Nanobody design against a bacterial EthD domain-containing protein

The target is an EthD domain-containing protein from bacteria, and the binder is a nanobody.

Target sequence: MFTIRATYIPKDDMYFDKEYYVTHHLPLAKKLLSGHVNYIKLYAEFGTRVMMSENEFRSPGVFVLLVNSKTDVDDFNAFRTSDDVKPLRDDIKNYTNCVPEWTVAEVVM

Starting nanobody: EVQLQASGGGLVQAGGSLRLSCAASRSIFEFSSQGWYRQAPGKQRELVASISALGKTKYPDSVKGRFAISRDNAENTVYLQMNSLKPEDTAVYYCNTPLGKDRIFWGQGTQVTVSS

A model of the two together, with the target as the first chain:
Amino acid sequence: MFTIRATYIPKDDMYFDKEYYVTHHLPLAKKLLSGHVNYIKLYAEFGTRVMMSENEFRSPGVFVLLVNSKTDVDDFNAFRTSDDVKPLRDDIKNYTNCVPEWTVAEVVM
Amino acid sequence: EVQLQASGGGLVQAGGSLRLSCAASRSIFEFSSQGWYRQAPGKQRELVASISALGKTKYPDSVKGRFAISRDNAENTVYLQMNSLKPEDTAVYYCNTPLGKDRIFWGQGTQVTVSS
Repeated sequence: MFTIRATYIPKDDMYFDKEYYVTHHLPLAKKLLSGHVNYIKLYAEFGTRVMMSENEFRSPGVFVLLVNSKTDVDDFNAFRTSDDVKPLRDDIKNYTNCVPEWTVAEVVM
Repeated sequence: EVQLQASGGGLVQAGGSLRLSCAASRSIFEFSSQGWYRQAPGKQRELVASISALGKTKYPDSVKGRFAISRDNAENTVYLQMNSLKPEDTAVYYCNTPLGKDRIFWGQGTQVTVSS
């Protein structure tokens, strides 16, 4: 299993509209990923901070996709580089001016 | 669409104080910057205080040391404490949060009138 993460990187002049993300962007992502990528879980995390010694702020938002296999990671990368991603890319400015960092990791359970 | 409503204005004598409040129509102040602005008749709107998403504050020299911005994310409210008020501080005061593009609306402000 693998996790695919988009971690939005904070900056002083940032905006990140959590309510817009939850009510508009995530539903759009679920709709557009349907038929392109098989995933186990899709969720978001907000307000990521260091737990110890209070609380260096790390990110206003993180998108997470849990997938079964490397093939599913490749399918997601193909979607991201296709014209089909355009509605998601065009919607980013409606909730943030932050740039996401994309990462993948193997999950062992 | 987001609407921002400033309140707490009024008539005050020079040297007095007022505390303004800004409420949003929905939760938007977390993870964003906010600013207080004022506009006197026939003048352009000017920034008088800002607080960044990370908590850094900035003030123009005309109000520095007299005005203080603060934010309460749990209450979804931004405040402007105005001390040592002068007649030249007379204006309509607005709050704003930049969410990019045309997603933010100035809405109604609150009138501050400082008499000599």

The site centers on the target's loop from Pro10 to Asp17, with Lys18, Glu19, Phe46, Gly47, Phe57, Pro60, Lys93 and Asn94 around it. Numbering runs sequentially along each chain, without an antibody scheme. All structures and binding outcomes here are predictions, untested by experiment. Each candidate carries mutations made on the template, the best nanobody so far.

According to the structural model, arginine in place of Ser33, proline in place of Lys101 and glycine in place of Asp102 together increase binding. In CDR1, Ser33 only grazes the target's Met14, while arginine also reaches toward Asp12 and Asp13. In CDR3, neither old residue has a steady contact, and proline brushes the target's Tyr15 and Lys93. These light contacts do not clearly explain the gain. This candidate becomes the template.

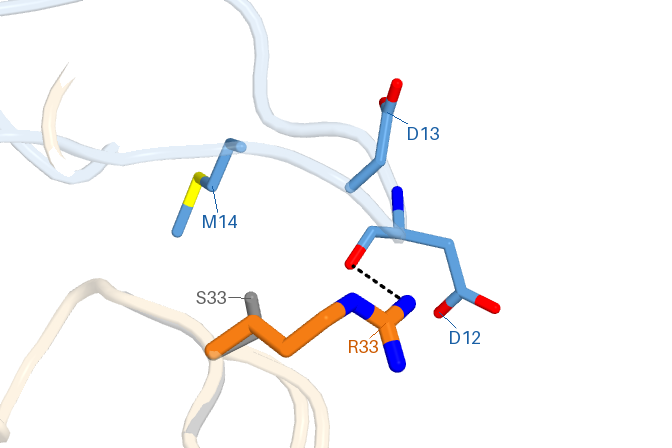
Arginine in place of Ser33 near the target's Asp12, Asp13 and Met14, with the old side chain gray, the new one orange and target residues blue. Here and below, any dashes link polar atoms that lie close in one sampled model; the text counts only contacts that most of the models share.

With aspartate in place of Ser52, tyrosine in place of Leu54 and tyrosine in place of Gly100, predicted affinity falls sharply. CDR2 lets go of the target's Asp12, possibly through repulsion by the new aspartate. Tyr54 keeps the target's Phe57 and gains Pro10 but loses Lys11. Tyr100 adds packing on the target's Tyr15, Lys93 and Asn94, evidently too little to compensate.

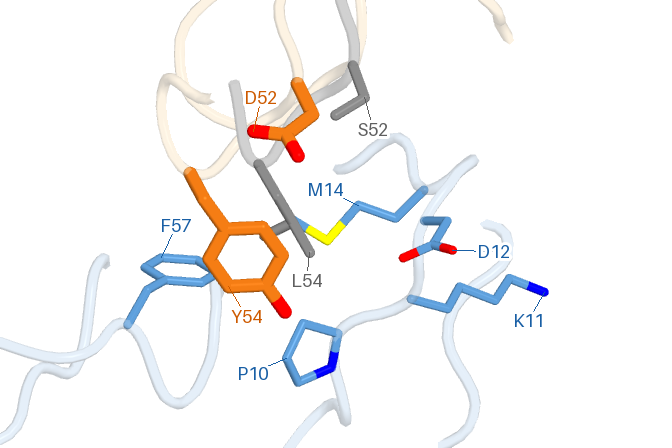
Tyrosine in place of Leu54 and aspartate in place of Ser52, with target Pro10, Lys11, Asp12, Met14 and Phe57.

For lysine in place of Arg26, threonine in place of Ser27 and leucine in place of Gly100, modeled binding deteriorates greatly. Arg26 forms salt bridges with the target's Asp17 and Glu19, whereas the shorter lysine merely rests against Glu19. Thr27 grazes the target's Lys18, and Leu100 packs on its Tyr15 and Asp17. The lost bridges may matter, although Arg33 gains others.

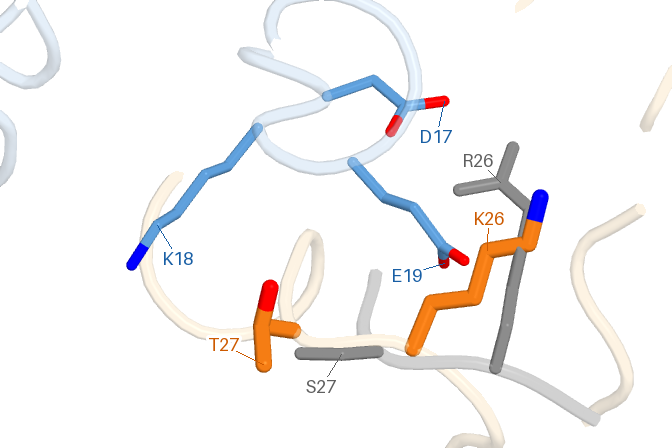
Lysine in place of Arg26 and threonine in place of Ser27, with target Asp17, Lys18 and Glu19.

Set against the template, glutamine in place of Arg26, glutamate in place of Ser32 and serine in place of Arg103 leave the template far ahead in predicted binding. No reliable pose emerges. The mutations remove Arg26's salt bridging and the side chain of Arg103, which hydrogen-bonds to the target's Asn94 backbone. They also put a larger, charged residue where serine lies against the target's Tyr15.

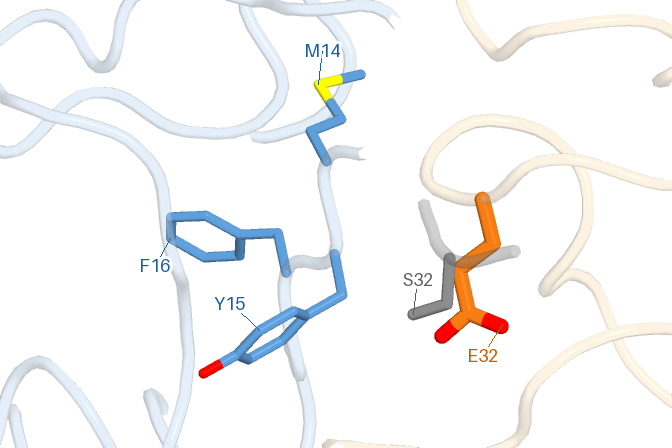
Glutamate in place of Ser32, with target Met14, Tyr15 and Phe16.

The next model has glycine in place of Phe31, alanine in place of Leu99 and arginine in place of Pro101, and binding appears severely impaired. The nanobody cannot be placed with confidence. Phe31 normally lies among the target's Met14, Phe16, Gly47, Phe57 and Pro60, a nonpolar patch that glycine cannot fill. That seems the likeliest cause, since the other two positions make only glancing contacts.

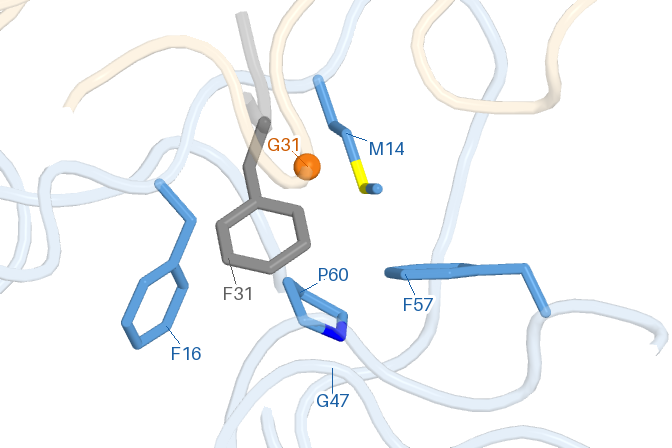
Glycine in place of Phe31, with target Met14, Phe16, Gly47, Phe57 and Pro60.

With aspartate in place of Phe31, glutamate in place of Pro98 and serine in place of Leu99, expected affinity is heavily compromised. The pose is again uncertain. Burying a carboxylate in the nonpolar patch would be costly, and both new acids add negative charge facing an already acidic target loop.

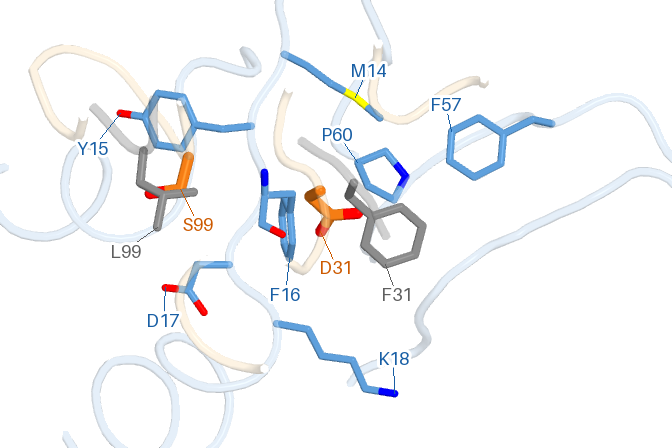
Aspartate in place of Phe31 and serine in place of Leu99, overlaid on the template's pose, with target Met14 to Lys18, Phe57 and Pro60.

In the model, glycine in place of Ala53, phenylalanine in place of Leu54 and histidine in place of Leu99 increase binding. Phe54 retains leucine's contacts with the target's Lys11, Asp12 and Phe57 and extends to Pro10 and Met14, while Gly53 eases off Met14. His99 hydrogen-bonds to the target's Asp17, which leucine only skims. Arg33 gains a backbone hydrogen bond with the target's Met14, though Arg26 loses Glu19. All three mutations carry forward into the new template.

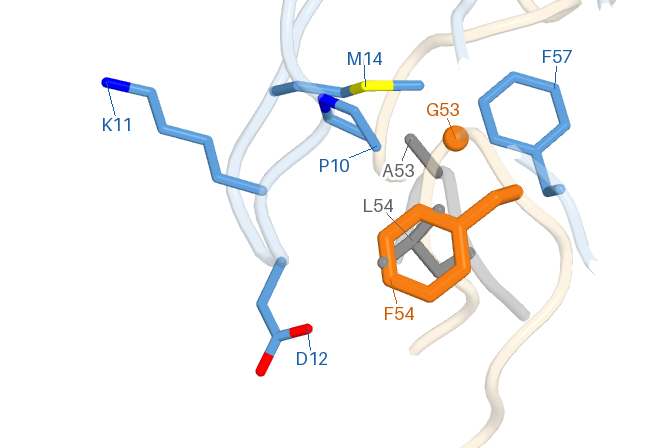
Phenylalanine in place of Leu54 and glycine in place of Ala53, with target Pro10, Lys11, Asp12, Met14 and Phe57.

The candidate with lysine in place of Phe31, phenylalanine in place of Arg33 and serine in place of His99 has much lower predicted affinity. It finds no convincing pose. It offers a charge to the nonpolar patch, removes one beside the target's Asp13, and gives up the histidine that bonds to Asp17.

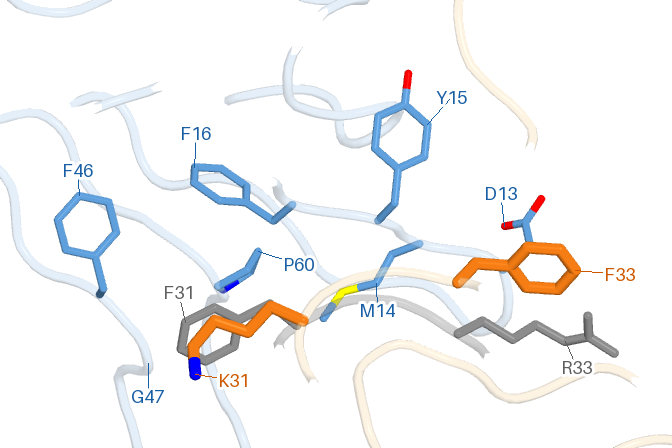
Lysine in place of Phe31 and phenylalanine in place of Arg33, with target Asp13 to Phe16, Phe46, Gly47 and Pro60.

For tyrosine in place of Phe31, leucine in place of Phe54 and isoleucine in place of His99, computed binding deteriorates markedly. Tyr31 stays in the patch and hydrogen-bonds to the target's Gly47 backbone, but leaves Phe46. Leu54 loses the target's Pro10 and Asp12, and Ile99 trades the Asp17 hydrogen bond for packing on Tyr15. The binder's Lys58 also loses a salt bridge to Asp12, so tyrosine cannot be singled out.

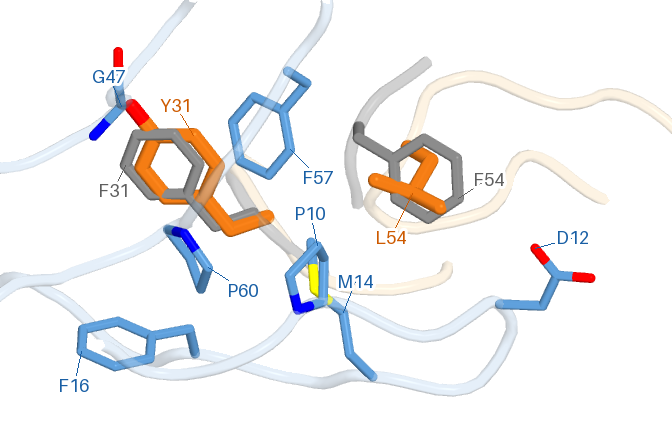
Tyrosine in place of Phe31 and leucine in place of Phe54, with target Pro10, Asp12, Met14, Phe16, Gly47, Phe57 and Pro60.

Comparing asparagine in place of Ser27, lysine in place of Phe31 and glutamate in place of Pro101 with the template, the prediction strongly favors the template. The model settles on no pose. Lysine again seems ill suited to the nonpolar patch, and the proline that packs on the target's Lys93 is gone.

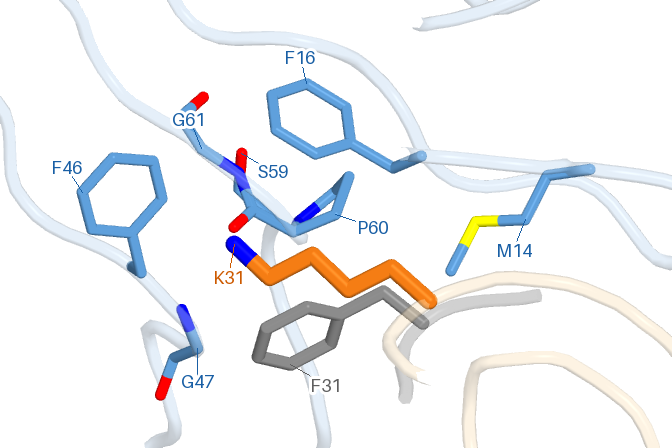
Lysine in place of Phe31, overlaid on the template's pose, with target Met14, Phe16, Phe46, Gly47, Ser59, Pro60 and Gly61.

Modeled next are histidine in place of Lys56, methionine in place of Gly100 and valine in place of Pro101, which appear to impair binding greatly. His56 loses a faint contact with the target's Asp12, Met100 makes a backbone hydrogen bond to Tyr15, and Val101 still packs on Lys93. The contacts do not explain so large a drop; the glycine-proline pair may help shape CDR3.

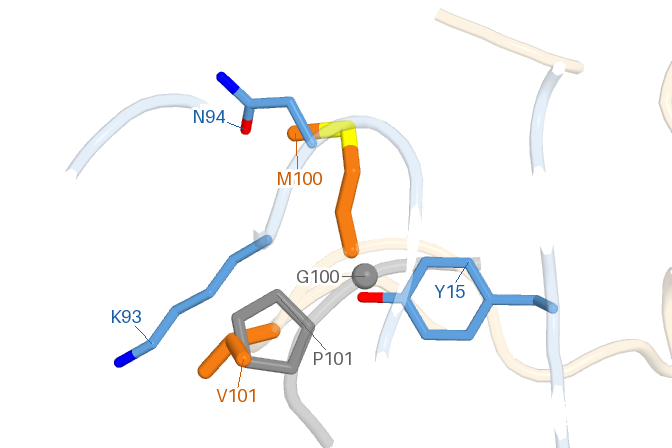
Methionine in place of Gly100 and valine in place of Pro101, with target Tyr15, Lys93 and Asn94.

With tryptophan in place of Arg26, threonine in place of Ser32 and arginine in place of Ser52, predicted affinity is badly compromised. No dependable pose results. Tryptophan cannot form a salt bridge with the target's Asp17. Both serines sit close against the target, Ser32 at Tyr15 and the Phe16 backbone and Ser52 at Asp12, and larger side chains may not fit.

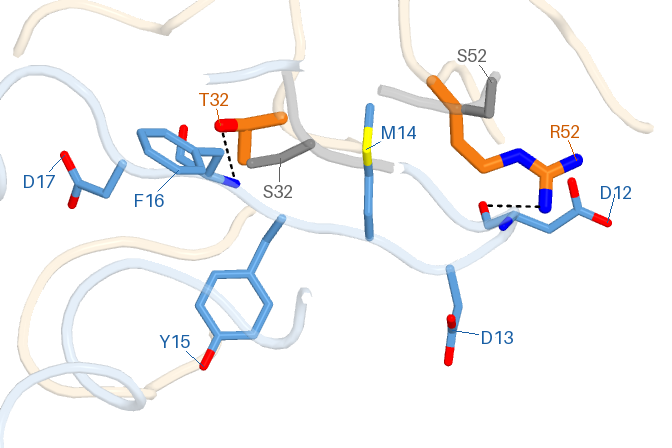
Threonine in place of Ser32 and arginine in place of Ser52, with target Asp12 to Asp17.

According to the model, aspartate in place of Ser32, glutamate in place of Arg33 and alanine in place of Pro101 decrease binding steeply. The binding mode is unresolved. The new acids replace residues that hydrogen-bond to the target's backbone, and nearby Asp12, Asp13 and Asp17 probably repel them. Alanine also offers the target's Lys93 less surface than proline.

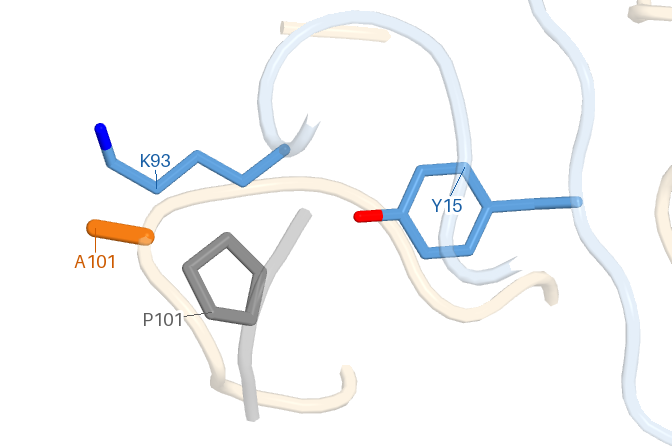
Alanine in place of Pro101, overlaid on the template's pose, with target Tyr15 and Lys93.

With glutamine in place of Phe31, methionine in place of Phe54 and tyrosine in place of Pro101, expected affinity drops a long way. Gln31 still touches the target's Phe57 and hydrogen-bonds to the Pro60 backbone, but loses Phe46, Gly47 and the backbone bond with Phe16. Met54 loses the target's Met14, while Tyr101 adds Asn94. The new contacts seem a poor exchange for aromatic packing.

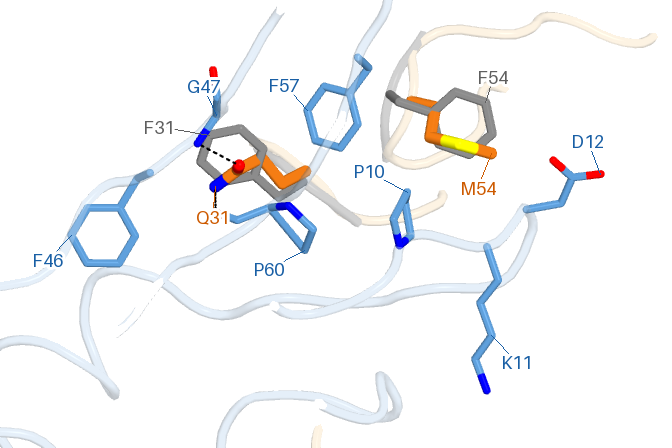
Glutamine in place of Phe31 and methionine in place of Phe54, with target Pro10 to Asp12, Phe46, Gly47, Phe57 and Pro60.

For leucine in place of Glu30, alanine in place of Phe31 and asparagine in place of Ser52, predicted binding deteriorates severely. There is no trustworthy pose. Glu30 only skims the target's Phe16 and Lys18, so the likelier causes are an underfilled patch at position 31 and the loss of Ser52's fit against the target's Asp12.

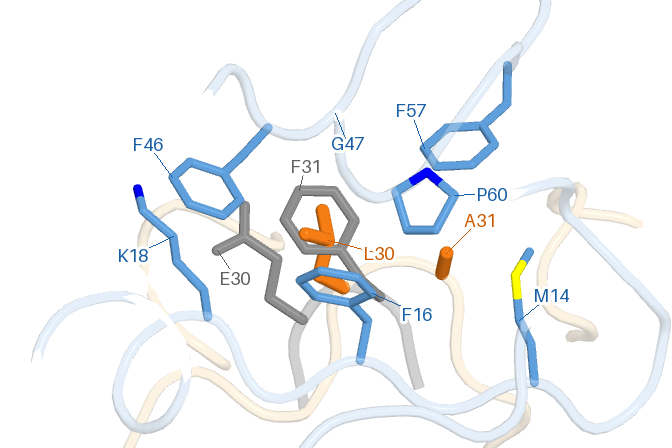
Alanine in place of Phe31 and leucine in place of Glu30, with target Met14, Phe16, Lys18, Phe46, Gly47, Phe57 and Pro60.

Asparagine in place of Ser27, on its own, roughly ties with the template in predicted binding. Either residue just brushes the target's Asp17 and Glu19, and Arg26 regains its Glu19 salt bridge without evident benefit. This suggests that asparagine contributed little to the earlier loss alongside Lys31 and Glu101. The template keeps serine.

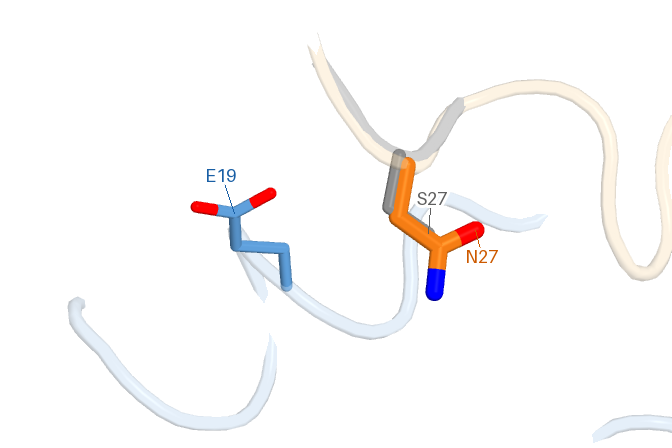
Asparagine in place of Ser27, with target Glu19.

Leucine in place of His99 is modeled alone and appears to impair binding. The hydrogen bond and packing with the target's Asp17 give way to glancing contacts, and salt bridges gained by Arg26 and Lys56 do not compensate. This reversal isolates a contribution from histidine, probably as a polar partner for the carboxylate, and His99 stays.

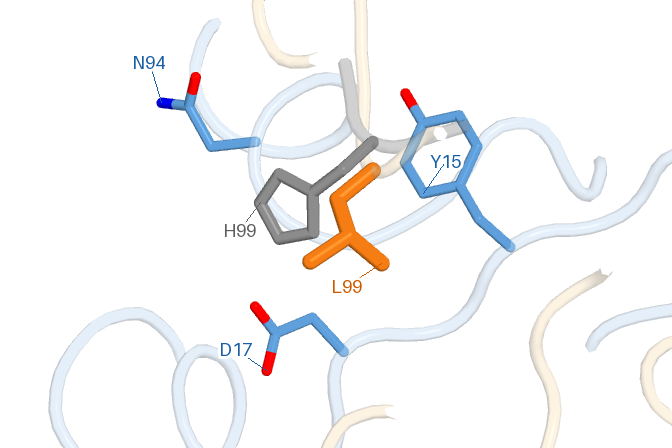
Leucine in place of His99, with target Tyr15, Asp17 and Asn94.

With lysine in place of Arg33, predicted affinity is improved. Like arginine, lysine is positive, packs on the target's Asp13 and shares a backbone hydrogen bond with Met14. Arg26 regains packing on the target's Glu19, but the contacts otherwise offer little explanation. Lysine is kept.

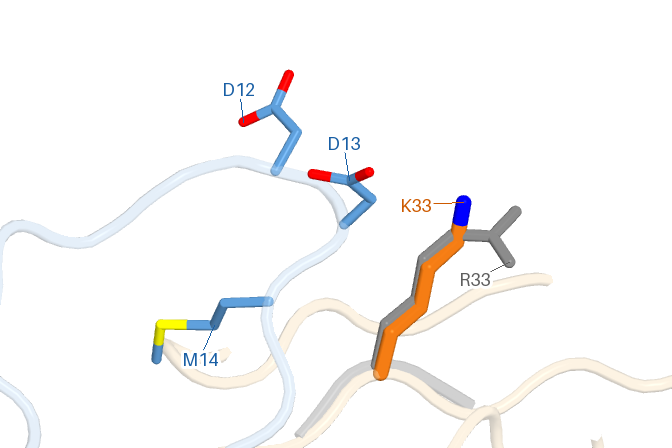
Lysine in place of Arg33, with target Asp12, Asp13 and Met14.

This last candidate is the best overall, with a confidently modeled interface and far better predicted binding than the starting nanobody. It carries Lys33, Gly53, Phe54, His99, Pro101 and Gly102.

Final nanobody: EVQLQASGGGLVQAGGSLRLSCAASRSIFEFSKQGWYRQAPGKQRELVASISGFGKTKYPDSVKGRFAISRDNAENTVYLQMNSLKPEDTAVYYCNTPHGPGRIFWGQGTQVTVSS

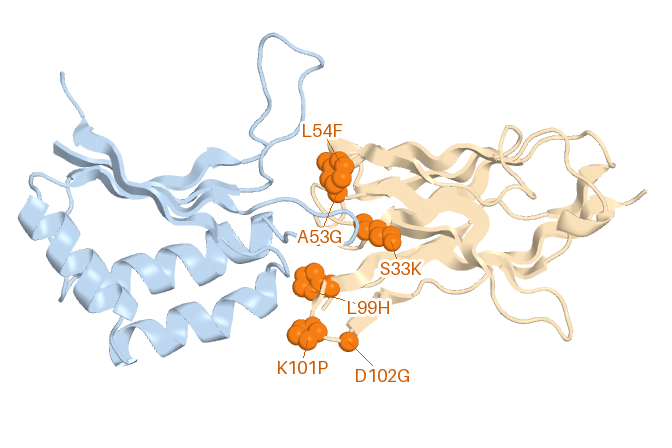
The final complex, with the target pale blue, the binder pale orange and side chains that differ from the start as orange spheres.

The predictions favor a binder that pairs aromatic packing with positive and polar groups along the target's acidic loop. Phe31 covers the target's Phe46, Gly47, Phe57 and Pro60, and Phe54 covers Lys11, Asp12, Met14 and Phe57. The binder's Arg26 and His99 engage the target's Asp17, Lys56 and Lys58 form salt bridges with Asp12, and Lys33 lies against Asp13. CDR1 positions 31 to 33 hydrogen-bond to the target's backbone at Phe16 and Met14, while Gly100 bonds to Tyr15 and Pro101 rests on Lys93.

The predictions disfavor replacing Phe31 or Arg26, enlarging Ser32, Ser52 or Gly100, putting leucine at position 99, and adding acids near the target loop. Only the preferences for histidine over leucine at 99 and lysine over arginine at 33, and the tolerance of asparagine at 27, rest on single mutations. The rest is inferred from combinations.